Target, an HTH MerR-type domain-containing protein from the Parcubacteria group (possibly one domain of it): MKNKNKKYTAGLRILSAKEAKAQKLVKIGEIAQEYRILPSTINFYTREGLLPEDARSIGGYRLYDRDRALAVLKKIEHLQRAKRCTIEEIKKML

Starting binder, a 119-residue nanobody (VHH), numbered sequentially along the chain: QVQLQESGGGLVQAGGSLRLSCAASGSTLSIDIMGWYRQAPGKLRELVAAILDIARTFYADSVKGRFTISRDNAKNTVYLQMNSLKAEDTAVYYCNAVMVDSDDLEDYWGQGTQVTVSS

Structure prediction before any mutation:
Amino acid sequence: MKNKNKKYTAGLRILSAKEAKAQKLVKIGEIAQEYRILPSTINFYTREGLLPEDARSIGGYRLYDRDRALAVLKKIEHLQRAKRCTIEEIKKML
Amino acid sequence: QVQLQESGGGLVQAGGSLRLSCAASGSTLSIDIMGWYRQAPGKLRELVAAILDIARTFYADSVKGRFTISRDNAKNTVYLQMNSLKAEDTAVYYCNAVMVDSDDLEDYWGQGTQVTVSS
Repeated sequence: MKNKNKKYTAGLRILSAKEAKAQKLVKIGEIAQEYRILPSTINFYTREGLLPEDARSIGGYRLYDRDRALAVLKKIEHLQRAKRCTIEEIKKML
Repeated sequence: QVQLQESGGGLVQAGGSLRLSCAASGSTLSIDIMGWYRQAPGKLRELVAAILDIARTFYADSVKGRFTISRDNAKNTVYLQMNSLKAEDTAVYYCNAVMVDSDDLEDYWGQGTQVTVSS
């Protein structure tokens, strides 16, 4: 087991595959497949601050809590489709 | 490999309009998201608008109601219609393209086009 966790001044941990599985963290591809959207959409939401990642894998891939990510995605799509909110407005409502 | 070329920038009077274009070339089959960012001197780059599909567009507060992003997928081109321009819209505008991927996506950037709004 990796012993040293990155101290989280940016809030980002680096996890092995085993650690990620134990914490129910998944890569973008799994979320994209389950929610039936493109991985690029999830990456864009993370880059723009709507869907923060929970950790990084050793290989540098973004990791997310699956249930939290799906819930946030539903909120984003509702706000965008129903209200045409700006990025800043959506951030305030999440 | 994707290359992005912006055009349509220039000098315009306050209250005027400009239309920016960004044409993508190269391996464009998997471009998913296109957008516009801008950077004024001494400021951080900020999102102006992004388009994922016709029903999913995002705008910054500062441009909502004045700017419209649109996309012609057959031409791999994104547009930014900028109306009611203000001095604070003066910046270099950069086109951005995000490619489809199953894990992490790399994106591509244009060289930028200057927009200058005079009073």

The site centres on the target's helix from Pro39 to Glu48 and a second stretch from Gln80 to Ile90, with target Tyr61 at the edge. The nanobody's CDR1 meets target Leu38, Ser40 and Phe44, while CDR2 covers Phe44, Tyr45 and Ile87. CDR3 reaches target Arg47 and Tyr61, and the framework also contributes. Nothing here is measured: all structures and effects on binding come from a prediction model. Replacements are in the nanobody, and each mutant is compared with the parent, the best design at that point.

The first mutant is Val100Ser in CDR3, where the valine only grazes target Leu38 and Ser40. Per the model, binding stays about level. The serine brushes target Pro39 and Ser40, and binder Leu52 loses its packing on Phe44. Neither side chain engages the target firmly, which may explain the indifference.

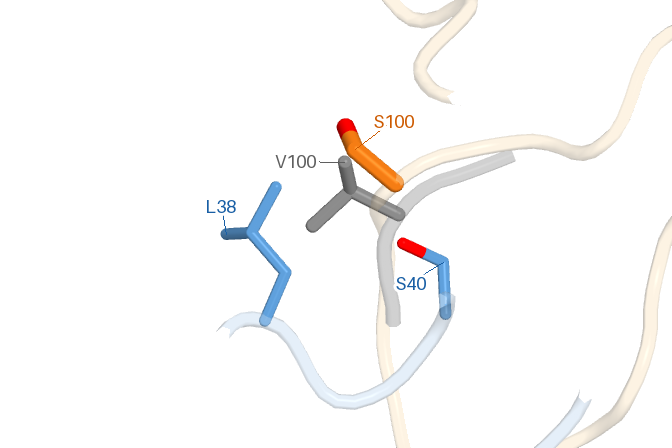
Val100Ser near target Leu38 and Ser40, with the old side chain gray, the new one orange and target residues blue. These views use one predicted model apiece and draw its polar contacts as dashes; the text counts only contacts that most of the models share.

Asp104Leu replaces a CDR3 aspartate in faint contact with target Arg56, Gly60 and Tyr61. The predicted effect on binding is neutral, and the parent is retained. The leucine packs against target Tyr61, and binder Arg56 gains a hydrogen bond to Tyr45. Nonpolar contact at this exposed edge is apparently worth little.

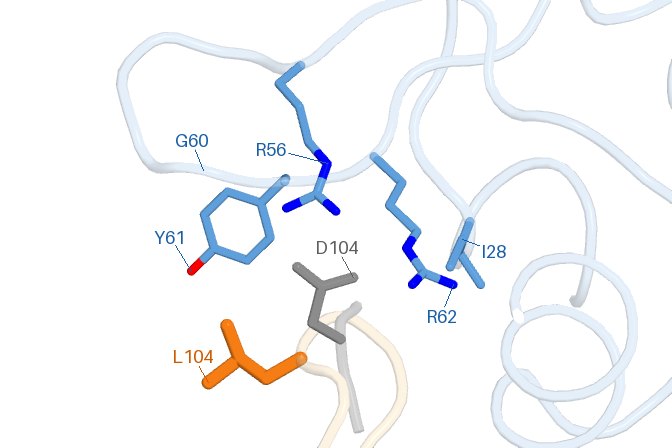
Asp104Leu with target Ile28, Arg56, Gly60, Tyr61 and Arg62.

Asp32Phe alters a CDR1 residue that rests against target Leu38 and Ser40 and hydrogen-bonds to the latter. Predicted affinity falls steeply, and the model no longer places the nanobody with confidence. A phenyl ring cannot make that hydrogen bond and is probably too bulky for the start of the helix.

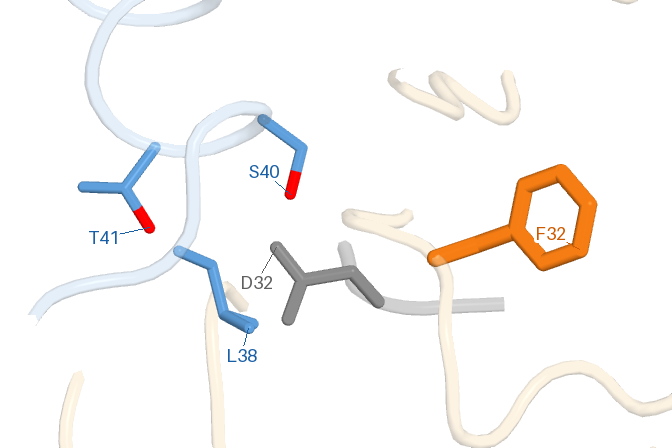
Asp32Phe with target Leu38, Ser40 and Thr41.

In Leu105Arg, the outgoing CDR3 leucine lightly touches target Asn43. Neither mutant nor parent is predicted to be the clearly better binder, so the parent stays. The arginine lies near the like charge of target Arg56, but a flexible side chain at the periphery can presumably tolerate this.

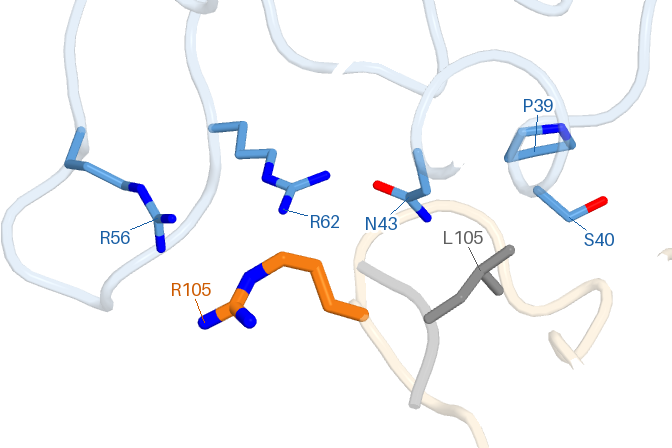
Leu105Arg with target Pro39, Ser40, Asn43, Arg56 and Arg62.

Asp103Gly removes a CDR3 side chain that leans on target Tyr61. Modelled binding moves upward, and this mutant becomes the parent. The glycine merely skims target Met1, while framework Leu47 gains packing on Phe44. Glycine may let the loop settle more comfortably, though its own contacts do not explain the gain.

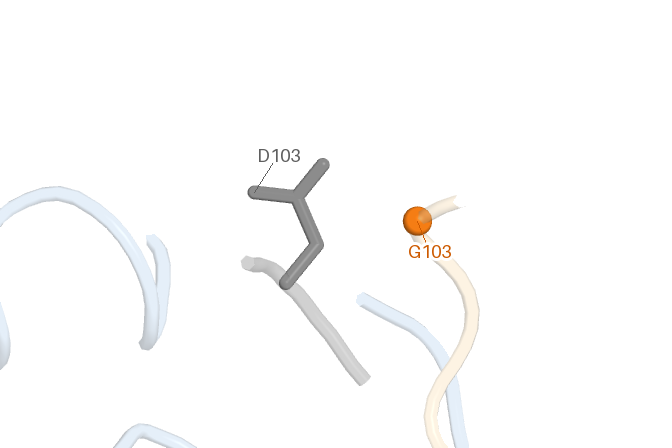
Asp103Gly, with the old binder laid onto the new pose and no target residue close enough to draw.

Phe58Asp changes a CDR2 ring that sits among target Phe44, Tyr45, Gln80, Ile87 and Ile90. The computed effect is strongly unfavorable, and no reliable binding geometry emerges. The likely reason is that a carboxylate is costly to shield from water in this mostly hydrophobic pocket.

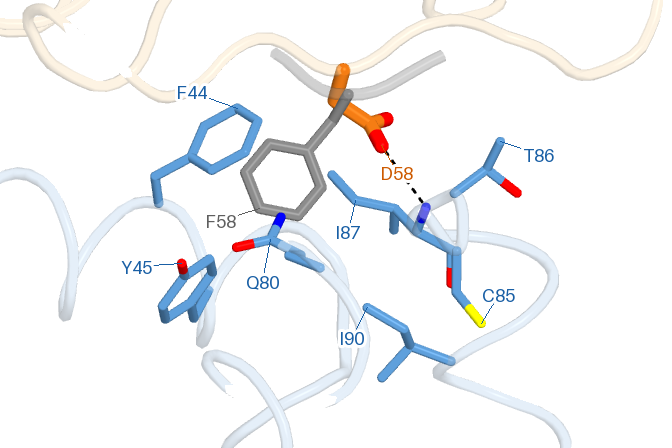
Phe58Asp with target Phe44, Tyr45, Gln80, Cys85, Thr86, Ile87 and Ile90.

The next mutant pairs Phe58Val, in the same pocket, with Asp107Tyr, at a CDR3 aspartate that forms a salt bridge with target Arg47. Expected affinity declines sharply, and the placement of the nanobody is uncertain. Valine may be too short for the pocket, and tyrosine cannot keep the charge pair. Either or both could be responsible.

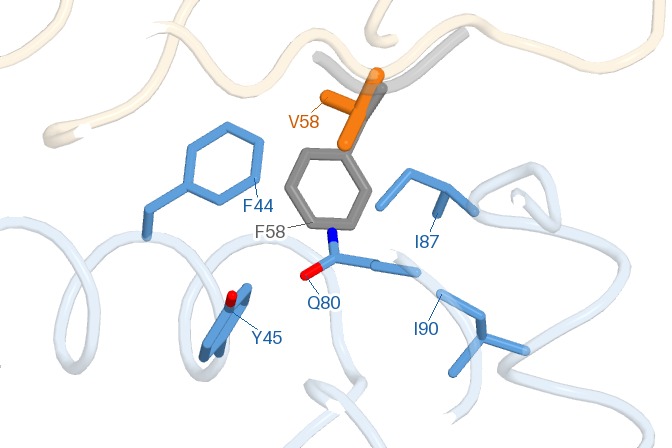
Phe58Val with target Phe44, Tyr45, Gln80, Ile87 and Ile90.

Asn96Trp replaces a CDR3 hydrogen-bond partner of target Arg47. Of the two designs, the parent is the better predicted binder. The tryptophan reaches target Phe44, but the bond to Arg47 goes, as do binder Tyr37's bond to Arg47 and binder Asp61's backbone hydrogen bond with Glu88. The large ring seems to disturb a polar network worth more than the added packing.

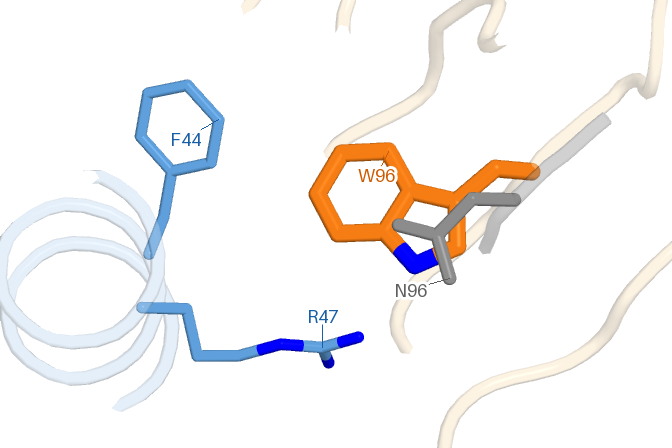
Asn96Trp with target Phe44 and Arg47.

Arg56Leu concerns a CDR2 arginine that forms a salt bridge with target Glu77 in the starting design, but in the parent only brushes Thr41, Tyr45 and Gln80. Per the model, binding strengthens, and the replacement is carried forward. The leucine packs on target Gln80, and binder Phe58 extends its contacts to Ile76. A compact nonpolar group probably fits this pocket rim better than a loosely held charge.

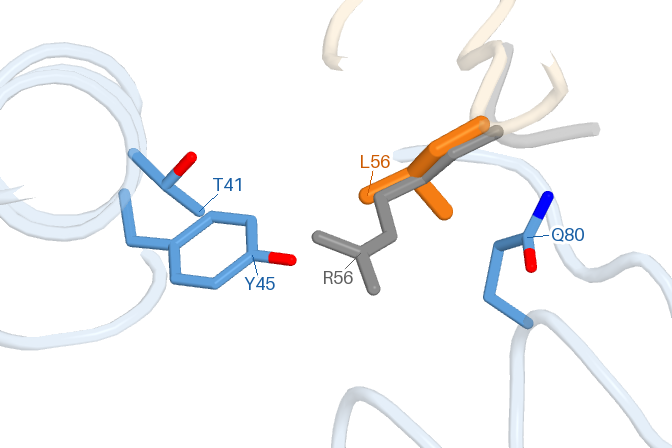
Arg56Leu with target Thr41, Tyr45 and Gln80.

Phe58Met is combined with Val98Met. The phenylalanine touches target Phe44, Tyr45, Ile76, Gln80, Ile87 and Ile90, whereas the CDR3 valine grazes Ser40 and Arg47. The predicted effect is favorable, and the double mutant becomes the parent. Met58 keeps contact with target Gln80 and Ile87, and Met98 packs on Phe44 and Arg47. Binder Leu52 trades Thr41 for Tyr45, binder Asp61 settles against Thr86, and binder Leu105 meets Pro39. Methionine appears long and nonpolar enough for the pocket, and position 98 gains reach, but the credit cannot be divided.

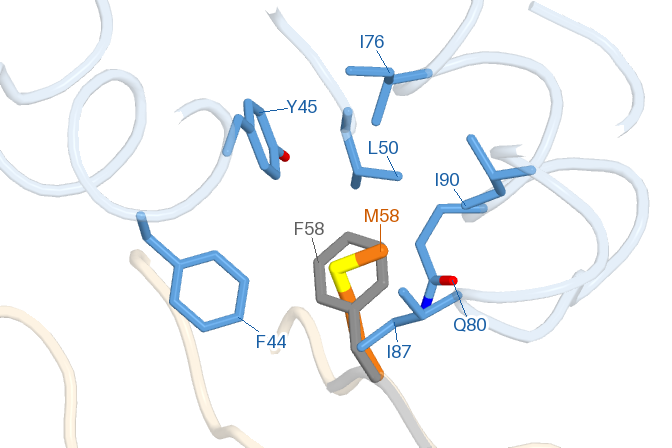
Phe58Met with target Phe44, Tyr45, Leu50, Ile76, Gln80, Ile87 and Ile90.

Met99Arg and Asp104Gly change a CDR3 methionine that skims target Ser40 and an aspartate now lying against target Lys2. Computed affinity declines. Arg99 still only skims Ser40, and Gly104 has no lasting contact. Binder Val100 gains Pro39, while Leu105 loses a contact it has by now made with target Asn3. The lost side chain at 104 or the added positive charge near a basic target could account for the decline.

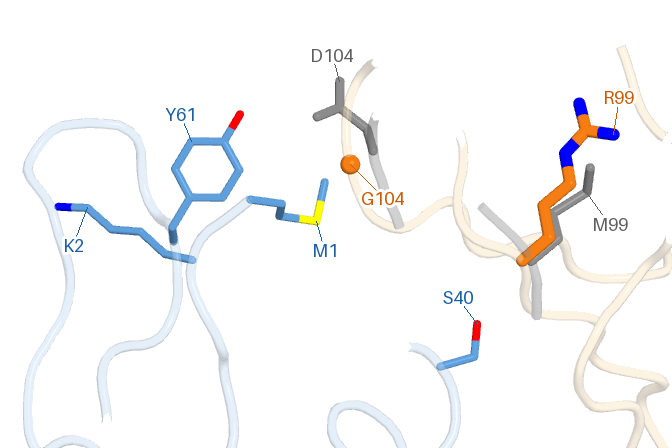
Asp104Gly and Met99Arg with target Met1, Lys2, Ser40 and Tyr61.

Val100Ser is tested again on the present parent, where the valine lightly touches target Ser40. This time the parent is the better predicted binder. The serine again brushes target Pro39 and Ser40, but binder Leu105 comes away from Asn3 and Pro39. The valine may help support the altered CDR3, which would explain why the outcome depends on the background.

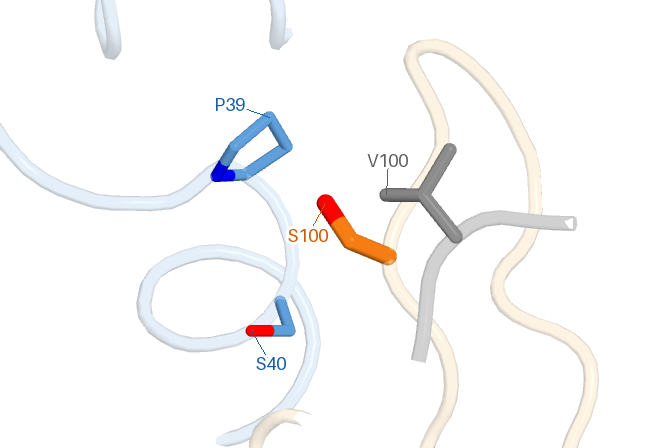
Val100Ser with target Pro39 and Ser40.

Ile33Leu and Met99Leu replace a CDR1 isoleucine packed on target Ser40 and Phe44 and the methionine that skims Ser40. Modelled binding moves downward. Leu33 keeps Phe44 but loses Ser40, Leu99 remains marginal, and binder Leu105 leaves Asn3. Isoleucine's branching may suit the helix better, although neither replacement is tested alone.

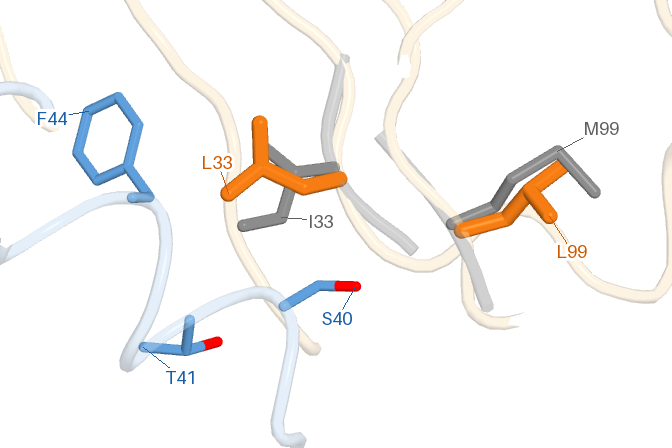
Ile33Leu and Met99Leu with target Ser40, Thr41 and Phe44.

Ile54Asp alters a CDR2 residue with no persistent target contact. The computed effect is neutral, and the parent is kept. The aspartate forms a salt bridge with target Arg81, while binder Leu52 loses Phe44 and Leu105 loses Asn3. An exposed charge pair often adds little, and the lost packing may offset it.

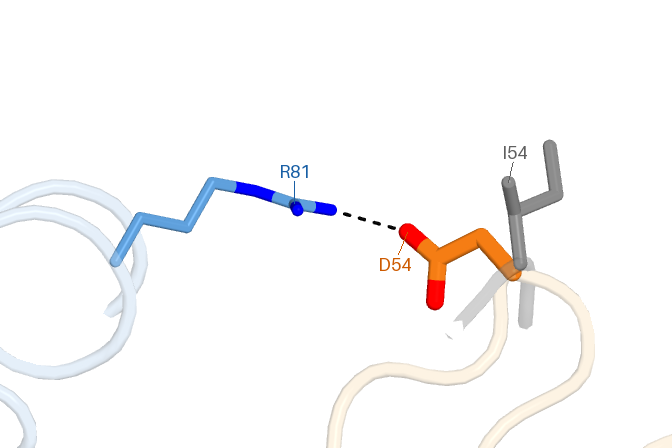
Ile54Asp with target Arg81.

Tyr108Trp changes a residue at the end of CDR3 that makes no steady contact with the target. Predicted affinity declines. The tryptophan finds no partner either, and binder Leu105 loses target Asn3 and Pro39. Direct contacts offer no explanation, so the larger ring may act through the shape of the loop.

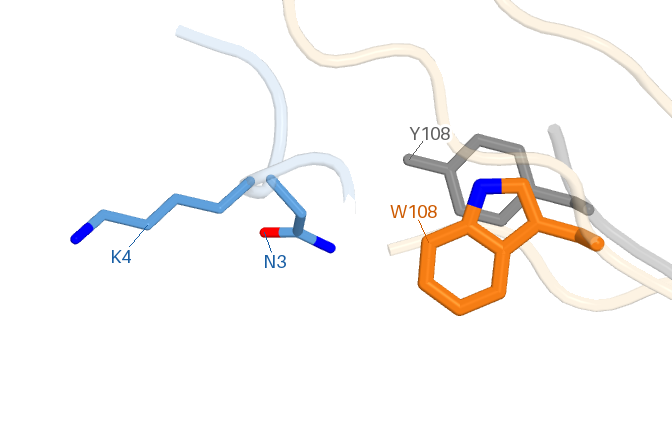
Tyr108Trp with target Asn3 and Lys4.

Leu52Phe and Asp104Glu replace a CDR2 leucine on target Phe44 and Tyr45 and the aspartate beside target Lys2. The mutant is predicted to bind better than the parent and takes its place. Phe52 covers target Thr41 as well as Phe44 and Tyr45, and Glu104 both packs on and hydrogen-bonds to target Tyr61. Binder Leu56 gains Arg81, while Leu105 loses Asn3. A ring plausibly suits the aromatic patch and the longer acid reaches the tyrosine, but their shares are unknown.

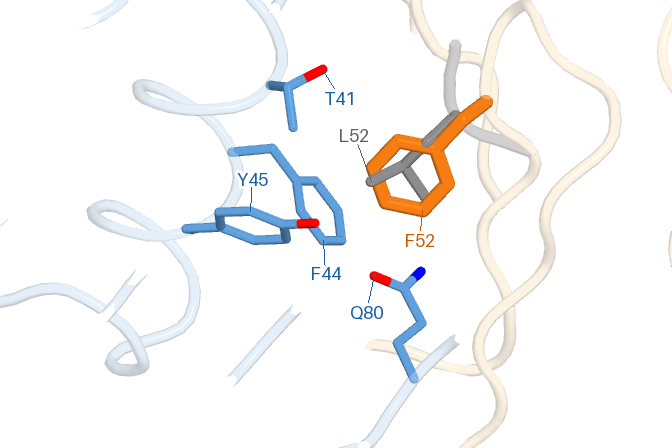
Leu52Phe with target Thr41, Phe44, Tyr45 and Gln80.

Asp32Asn and Glu106Leu change the aspartate that sits on target Leu38 and hydrogen-bonds to Ser40, together with a CDR3 glutamate lacking any stable contact. Per the model, binding weakens. Asn32 keeps the old contacts and adds a hydrogen bond to Thr41, and Leu106 stays clear of the target. Binder Met58 gains Phe44 and Val100 gains Pro39, but Ile33 loses Ser40, Leu56 loses Arg81, and Glu104 loses its bond to Tyr61. Both replacements remove negative charge facing a basic protein, which may contribute.

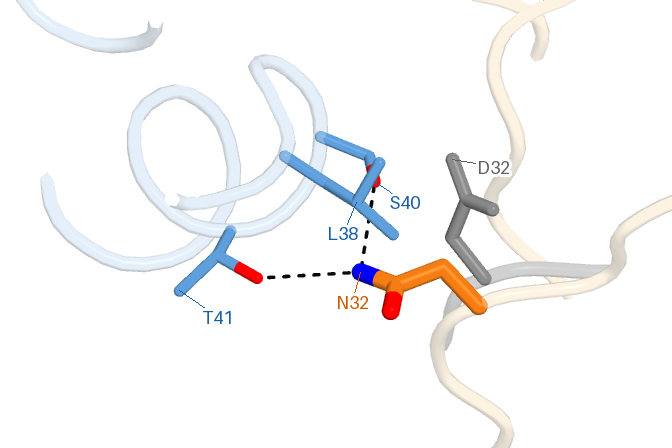
Asp32Asn with target Leu38, Ser40 and Thr41.

The best design overall carries Leu52Phe, Arg56Leu, Phe58Met, Val98Met, Asp103Gly and Asp104Glu. It is predicted to bind far better than the starting nanobody, with a confidently modelled interface.

Final sequence: QVQLQESGGGLVQAGGSLRLSCAASGSTLSIDIMGWYRQAPGKLRELVAAIFDIALTMYADSVKGRFTISRDNAKNTVYLQMNSLKAEDTAVYYCNAMMVDSGELEDYWGQGTQVTVSS

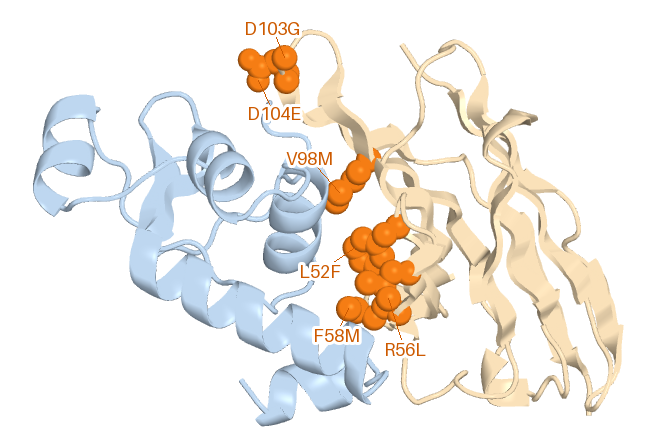
The final complex, with the target pale blue, the binder pale orange and side chains that differ from the start as orange spheres.

The predictions favor a binder that surrounds target Phe44 with nonpolar side chains, here Ile33, Leu47, Ala50, Phe52 and Met98. Binder position 58 calls for a sizeable hydrophobic residue, which as methionine touches target Leu50, Gln80 and Ile87. Leucine suits position 56, beside target Gln80 and Arg81. In CDR3, glycine is preferred to aspartate at 103, and glutamate at 104 reaches target Tyr61, although Glu104, Phe52, Met58 and Met98 each enter only as part of a pair.

Polar contacts frame this core. Binder Asp32 hydrogen-bonds to target Ser40, and binder Tyr37, Asn96 and Asp107 converge on target Arg47. The backbone of binder Tyr59 pairs with that of target Ile87, while binder Asp61 bonds to Thr86 and Glu88. The model disfavors an acid at 58, bulky rings at 32 and 96 and, once CDR3 has changed, serine at 100 or tryptophan at 108. Shortening 58 while removing the acid at 107 is also strongly disfavored, and an extra salt bridge at the rim brings no predicted benefit.